Designing a nanobody against the small subunit of assimilatory nitrite reductase

The target is the small subunit of assimilatory nitrite reductase, or possibly one domain of it. The site lies mostly on its strands and mixes hydrophobic side chains with a few charged ones.

Target sequence: MNWLDICSLDEINPLGSRVVAGPKGDIAIFRAADDQVFALDDRCPHKGGPLSQGLIYGKRVACPLHNWQIELESGEAVAPDQGCAHRHPVRVENGRVLLGLDSVALCA

Starting nanobody: EVKLVESGGGLVQPGGSLRLSCAASGGTLEYYYVGWYRQTPGKQRDLVADINVYGSTNYGDSVKGRFTISRDNTKNTVYLQMNSLKPEDTAVYYCARAKRGYLGPRPEDYAYWGQGTQVTVSS

Predicted starting complex, target first:
Amino acid sequence: MNWLDICSLDEINPLGSRVVAGPKGDIAIFRAADDQVFALDDRCPHKGGPLSQGLIYGKRVACPLHNWQIELESGEAVAPDQGCAHRHPVRVENGRVLLGLDSVALCA
Amino acid sequence: EVKLVESGGGLVQPGGSLRLSCAASGGTLEYYYVGWYRQTPGKQRDLVADINVYGSTNYGDSVKGRFTISRDNTKNTVYLQMNSLKPEDTAVYYCARAKRGYLGPRPEDYAYWGQGTQVTVSS
């Protein structure tokens, strides 16, 4: 797997996100309060709203259009809503956020 | 060294249209975020529109539906088509290219800026 060095972790606010250009669309990288990072398509499964503009609650993000909650770790909508945002490999190494643009993890 | 030159500004009546051009020399625009920003005296530069390395576009809320950013790689030029212009669109418009091609840049992440072109919308 080829890892792309995107930015320093400090360039993503806690409980915030940054948008990365991907070949199949924008990718949102989220930073949780415990400094774990998650990468999802920047598109809510409901109506395509940008998840990067949503509010983060714990390990969930609320879509800004209709407030669907999406689990950051799995990309799945929280019941009773259905759907998912595809996940992308992401990790923090030596304070750097690394993203796998040539891989995608489909929803469970 | 990348140099950016804006053109196409001028005086236009409300409701009118202008097309701004940003031509680059000394380097390509093709694989980078390129943005249009505007500034009025005493204020910070505001994002108008940007286009990413894959051709995806983003617009400031006040210009959505009225402005269109596009890229012509054969001319190494990025355009801003401005329709339905309003007096509040009056500003100096700047073209900028990011240093990196993937991460969505904040305004401070642009490494190359043009000199600006004045757009004035008044009756």

Numbering runs sequentially along each chain and follows no antibody scheme. At the start, the binder's Tyr33 in CDR1 and its Asn52 and Tyr54 in CDR2 gather around target Ala21, and Asn52 also hydrogen bonds to target Asp26. CDR3 pairs its backbone with target Val19 and Ala21, while its side chains reach nearby target residues, including Ile6, Glu11 and Arg18.

All the structures and outcomes here come from computer prediction, and none has been measured in a laboratory. Each candidate is made from the best design so far and compared with it.

What does R100P/Y102F do in CDR3? It ranks worse than the starting design. Binder Arg100 forms a salt bridge with target Glu11, and binder Tyr102 lies against target Leu4 and Leu101. Proline removes the charge and constrains the backbone, while phenylalanine drops a hydroxyl. The candidate cannot be placed reliably on the target, and either edit could be responsible.

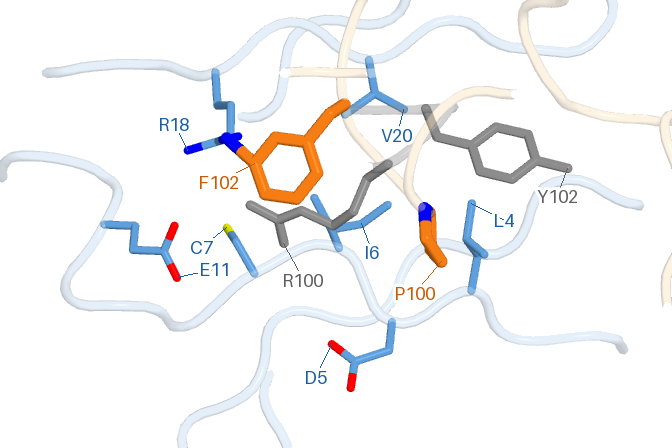
R100P/Y102F is shown near target Leu4, Ile6, Glu11 and Arg18, with old side chains in gray, new ones in orange and target residues in blue. Dashes in these pictures mark polar contacts in a single prediction; the text counts only contacts that most of the models share.

How does V53Y/Y54F fare in CDR2? This candidate scores below the starting design. Binder Val53 only grazes target Ala21, whereas binder Tyr54 covers target Ala21, Gly22 and Pro23. A bulky ring at position 53 might disturb the loop, but the new pose is uncertain and the two edits are not separated.

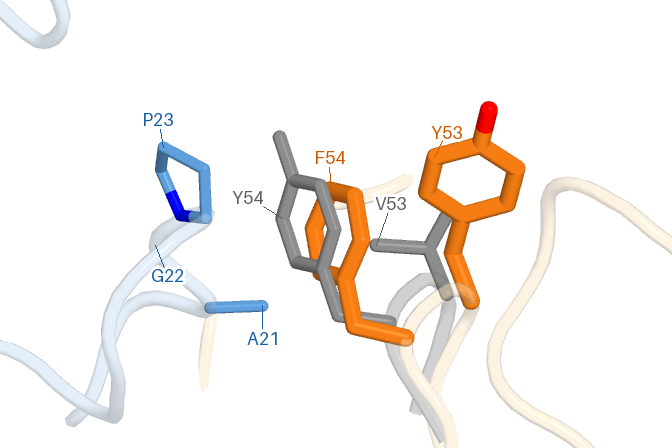
V53Y/Y54F is laid onto the earlier pose beside target Ala21, Gly22 and Pro23.

What happens when R106A takes a positive charge out of CDR3? Computed binding goes down. Binder Arg106 sits close to target Arg18, so one might expect repulsion, but the two also pack together. Arginines can stack despite their like charges, and alanine may be too short to replace that contact. No dependable pose emerges.

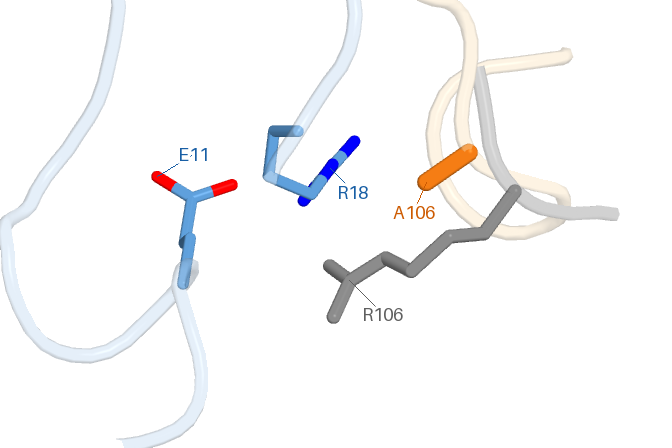
R106A is overlaid on the earlier pose near target Glu11 and Arg18.

And if G104R puts a long, charged side chain on CDR3? The candidate ranks far better and becomes the best design so far. Binder Gly104 makes backbone hydrogen bonds with target Arg18 and Val19. Arginine keeps both, lays its side chain against Val19 and forms a salt bridge with target Asp26. The gain probably comes from adding packing and a matched charge while preserving the backbone pairing.

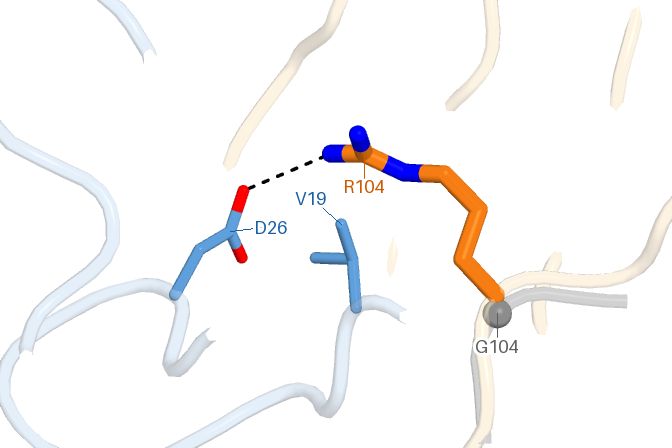
G104R is shown with target Val19 and Asp26.

With Arg104 carried forward, what does R106T do? The modelled interface deteriorates sharply, leaving the binder's placement unclear. Threonine is polar, but it is short and branched, and probably cannot lie along target Arg18 as binder Arg106 does. As with alanine, any relief from repulsion seems to be outweighed.

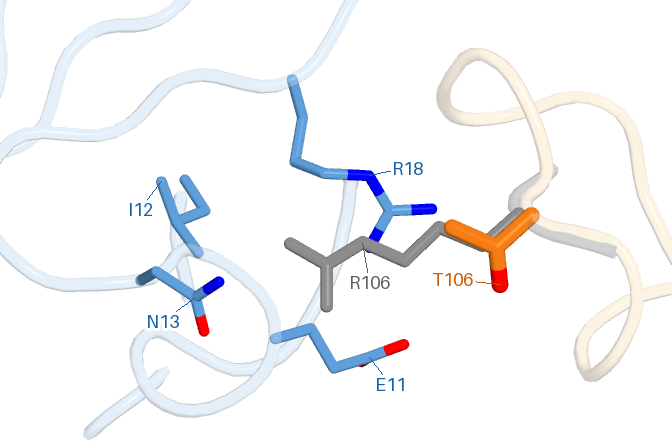
R106T is laid onto the earlier pose near target Glu11, Ile12, Asn13 and Arg18.

Where does Y54F/Y102L, which replaces two tyrosines, leave the design? It scores above the best design so far, and both edits are carried forward with Arg104. Binder Phe54 still covers target Ala21, Gly22 and Pro23, so those contacts need no hydroxyl. Binder Leu102 keeps the backbone hydrogen bond with Ala21 but gives up the tyrosine's contact with target Leu4. Elsewhere, binder Arg100 loses its salt bridge with target Glu11 and is no longer near the like charge of target Arg18. These contacts do not clearly explain the gain, and neither edit can be credited alone.

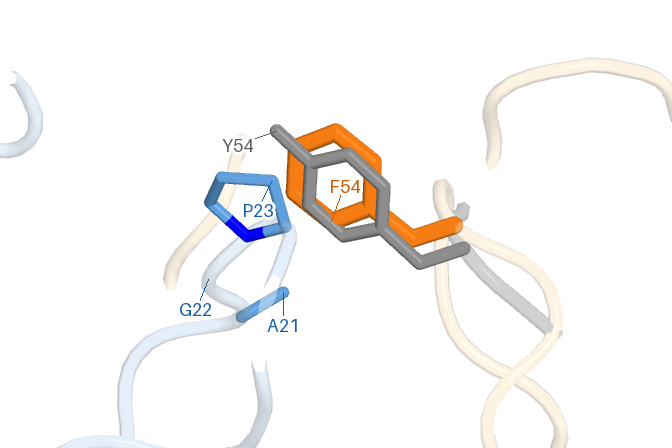
Y54F is shown against target Ala21, Gly22 and Pro23.

What comes of F54I/R106K, which keeps one position hydrophobic and the other positive? Computed binding goes down steeply, and the pose becomes unreliable. Isoleucine lacks the flat ring that binder Phe54 spreads over target Ala21 to Pro23. Lysine lacks the flat guanidinium group that may help binder Arg106 rest on target Arg18. Either change of shape could matter.

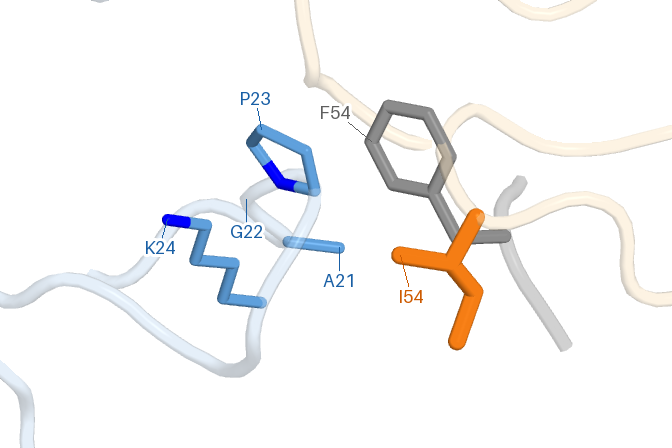
F54I appears beside target Ala21, Gly22, Pro23 and Lys24.

How does the target take to the two amide side chains of Y33N/L102Q? The candidate ranks far worse, with no trustworthy pose. Binder Tyr33 rests on target Ala21, and asparagine offers much less nonpolar surface for that. Glutamine could in principle keep binder Leu102's backbone bond to Ala21, but the pair does not reveal each edit's share.

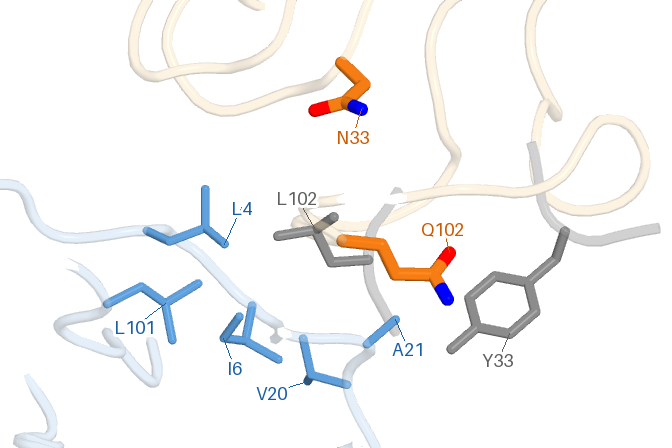
Y33N/L102Q is shown near target Leu4, Ile6, Val20, Ala21 and Leu101.

What about Y33D/L102F at the same positions? It scores far below the best design so far. Binder position 102 regains a ring, while position 33 trades its ring for a charge where it met the methyl group of target Ala21. Burying an aspartate there would probably be costly, though paired edits and an unsettled pose leave the cause open.

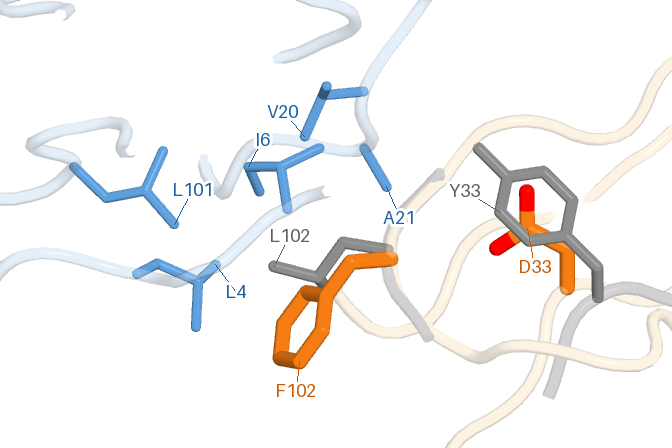
Y33D/L102F appears with target Leu4, Ile6, Val20, Ala21 and Leu101.

What does a hydrophobic replacement, Y33I, do by itself? The modelled interface deteriorates greatly. Binder Ile33 still touches target Ala21, but the pose shifts. Binder Asn52 loses its hydrogen bond to target Asp26, binder Phe54 leaves Ala21, and binder Leu103 leaves target Cys7. The tyrosine therefore seems to help position all three loops.

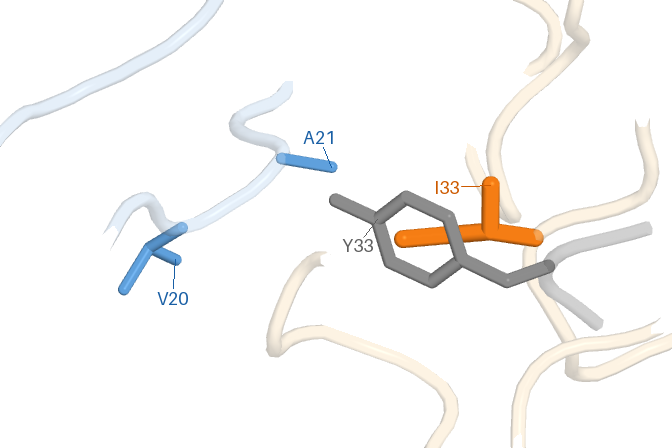
Y33I is shown beside target Val20 and Ala21.

How does F54L/L103D compare? It ranks far worse, and its placement is uncertain. Binder Leu103 nestles against target Ile6, Cys7 and Arg18. Aspartate might pair with that arginine, but it is a poor match for the nonpolar neighbors. The binder also loses the Phe54 ring over target Ala21 to Pro23, so both edits may contribute.

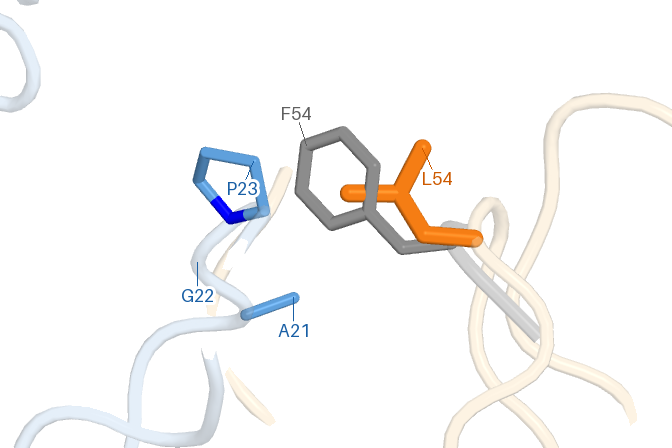
F54L is overlaid on the earlier pose by target Ala21, Gly22 and Pro23.

What if a longer acid comes in alone, as L103E? Computed binding goes down a long way, again without a reliable pose. Glutamate has more reach toward target Arg18, yet it puts a charge where leucine met target Ile6 and Cys7. This spot appears to value hydrophobic packing over a possible salt bridge.

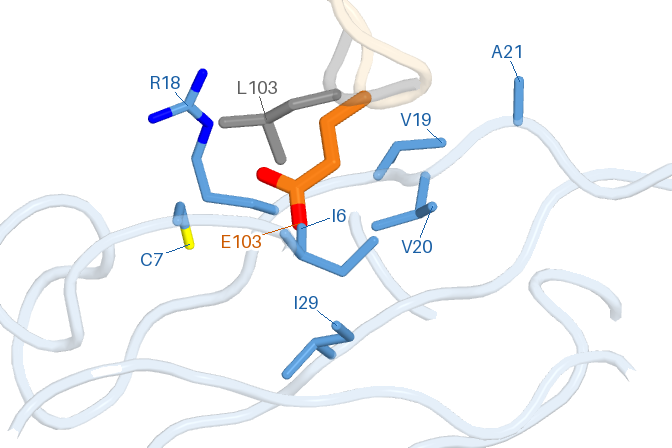
L103E is laid onto the earlier pose among target residues including Ile6, Cys7, Arg18 and Val20.

Where does F54I/L103V land, with both positions still hydrophobic? It scores far below the best design so far. Valine may fall short of target Ile6, Cys7 and Arg18, and isoleucine may cover target Ala21 to Pro23 less well than a ring. The pose is too doubtful to confirm either idea.

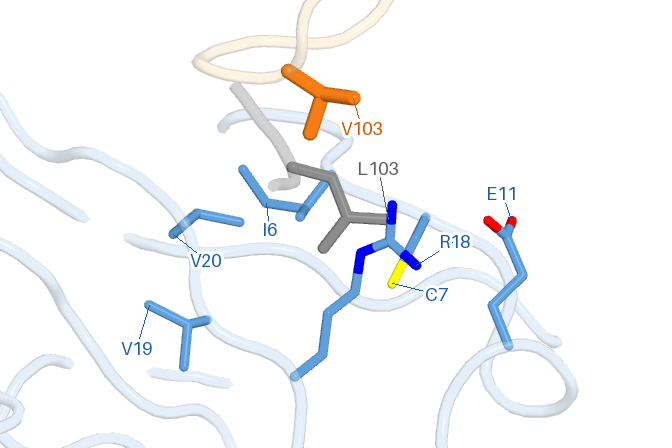
L103V is shown with target residues including Ile6, Cys7 and Arg18.

What follows from V53P/L103I, which hardly changes side chain size? The candidate ranks far worse. Binder Ile103 meets target Ile6, Cys7 and Arg18 just as leucine does, and binder Pro53 presses on target Ala21, which valine only brushes. Binder Arg100 even regains its salt bridge with target Glu11. The contacts do not explain the loss, although strain from proline or from isoleucine's different branching is possible.

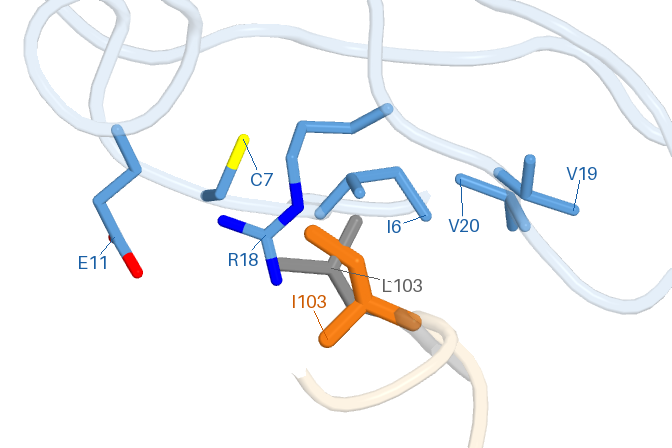
L103I appears among target residues including Ile6, Cys7, Glu11 and Arg18.

What happens if R104G restores the original glycine in this newer background? The modelled interface deteriorates markedly. The backbone bonds to target Arg18 and Val19 survive, but the packing against Val19 and the salt bridge with target Asp26 disappear. Binder Tyr33 gains hydrogen bonds to Asp26 and the backbone of target Ala21, and leans on Asp26, without making up the difference. This reversal supports the importance of the arginine side chain.

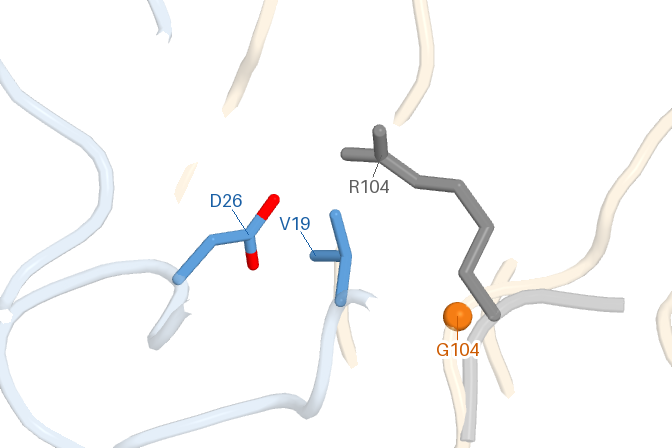
R104G is shown next to target Val19 and Asp26.

How does F54L fare on its own? Computed binding goes down sharply. Binder Leu54 still meets target Ala21 and Gly22 but loses Pro23, and a new hydrogen bond from binder Tyr33 to the Ala21 backbone does not compensate. Aromatic rings often stack well on proline, which may be what leucine cannot supply.

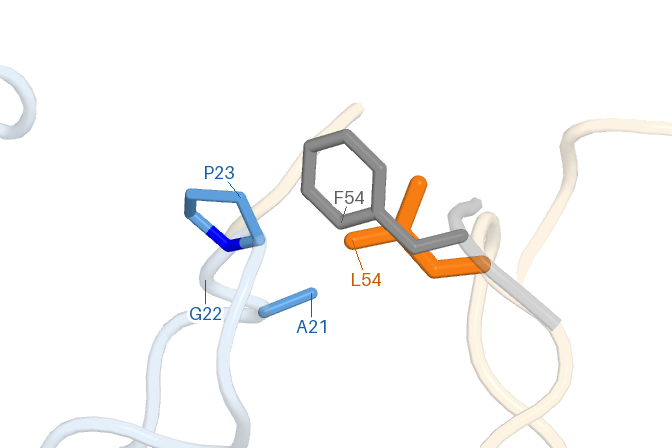
F54L is shown facing target Ala21, Gly22 and Pro23.

And its isomer, with F54I alone? This too scores far below the best design so far. Binder Ile54 loses target Ala21 and only skims Gly22 and Pro23. Together with the leucine result, this suggests that the patch needs a broad, flat side chain and that hydrophobicity is not enough.

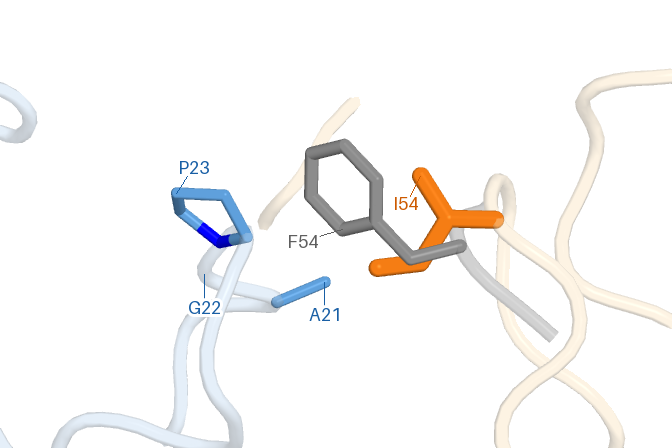
F54I is shown alongside target Ala21, Gly22 and Pro23.

What does D109Q do by exchanging a CDR3 acid for an amide? It ranks far worse, and no convincing pose is found. Binder Asp109 forms a salt bridge with target Arg18, which neutral glutamine cannot make. The aspartate may also offset the positive charge where binder Arg106 meets that same arginine.

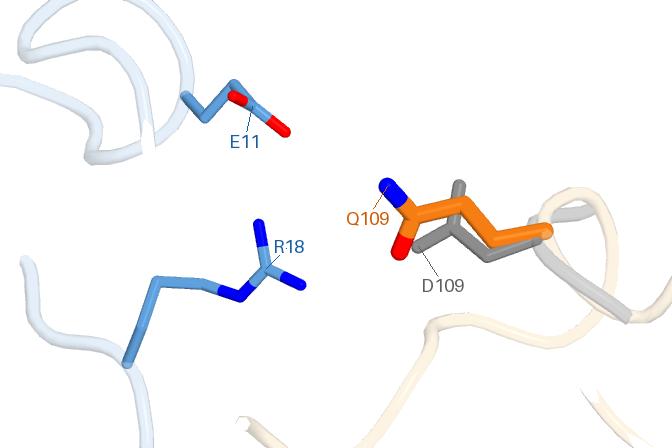
D109Q is overlaid on the earlier pose near target Glu11 and Arg18.

The best design overall carries Y54F/Y102L/G104R. It ranks far better than the start, and its interface is predicted with confidence.

Final sequence: EVKLVESGGGLVQPGGSLRLSCAASGGTLEYYYVGWYRQTPGKQRDLVADINVFGSTNYGDSVKGRFTISRDNTKNTVYLQMNSLKPEDTAVYYCARAKRGLLRPRPEDYAYWGQGTQVTVSS

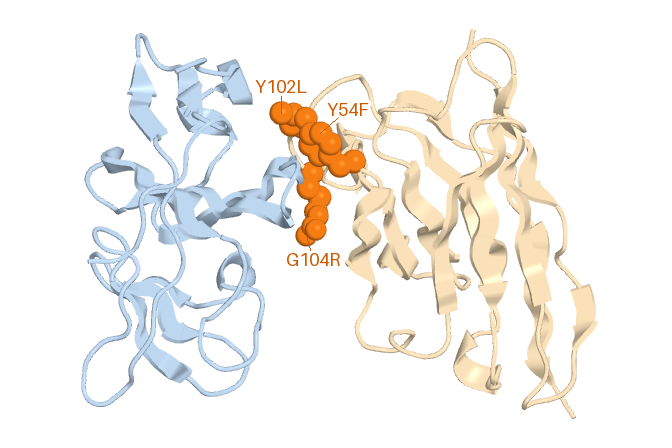
The whole final complex shows the target in pale blue and the binder in pale orange, with side chains that differ from the start as orange spheres.

Against this target, the predictions favor a CDR3 whose backbone at positions 102 and 104 pairs with target Ala21 and Val19. The clearest gain comes from binder Arg104, which lies across Val19 and reaches target Asp26. Binder position 103 does best with leucine against target Ile6, Cys7 and Arg18, while position 102 needs no ring, at least alongside Phe54. Around target Arg18, the favored binder residues are Asp109 for its opposite charge and Arg106 for its packing. On target Ala21 to Pro23, the predictions favor the binder's aromatic Tyr33 and Phe54, with its Asn52 hydrogen bonding to target Asp26.

They disfavor aliphatic replacements for those two rings, an acid at binder position 103, a short side chain at 106, and loss of the charge at 104 or 109. Edits at 53 and 100, lysine at 106, and valine or isoleucine at 103 appear only in pairs that rank worse, so the case against each of them is less certain.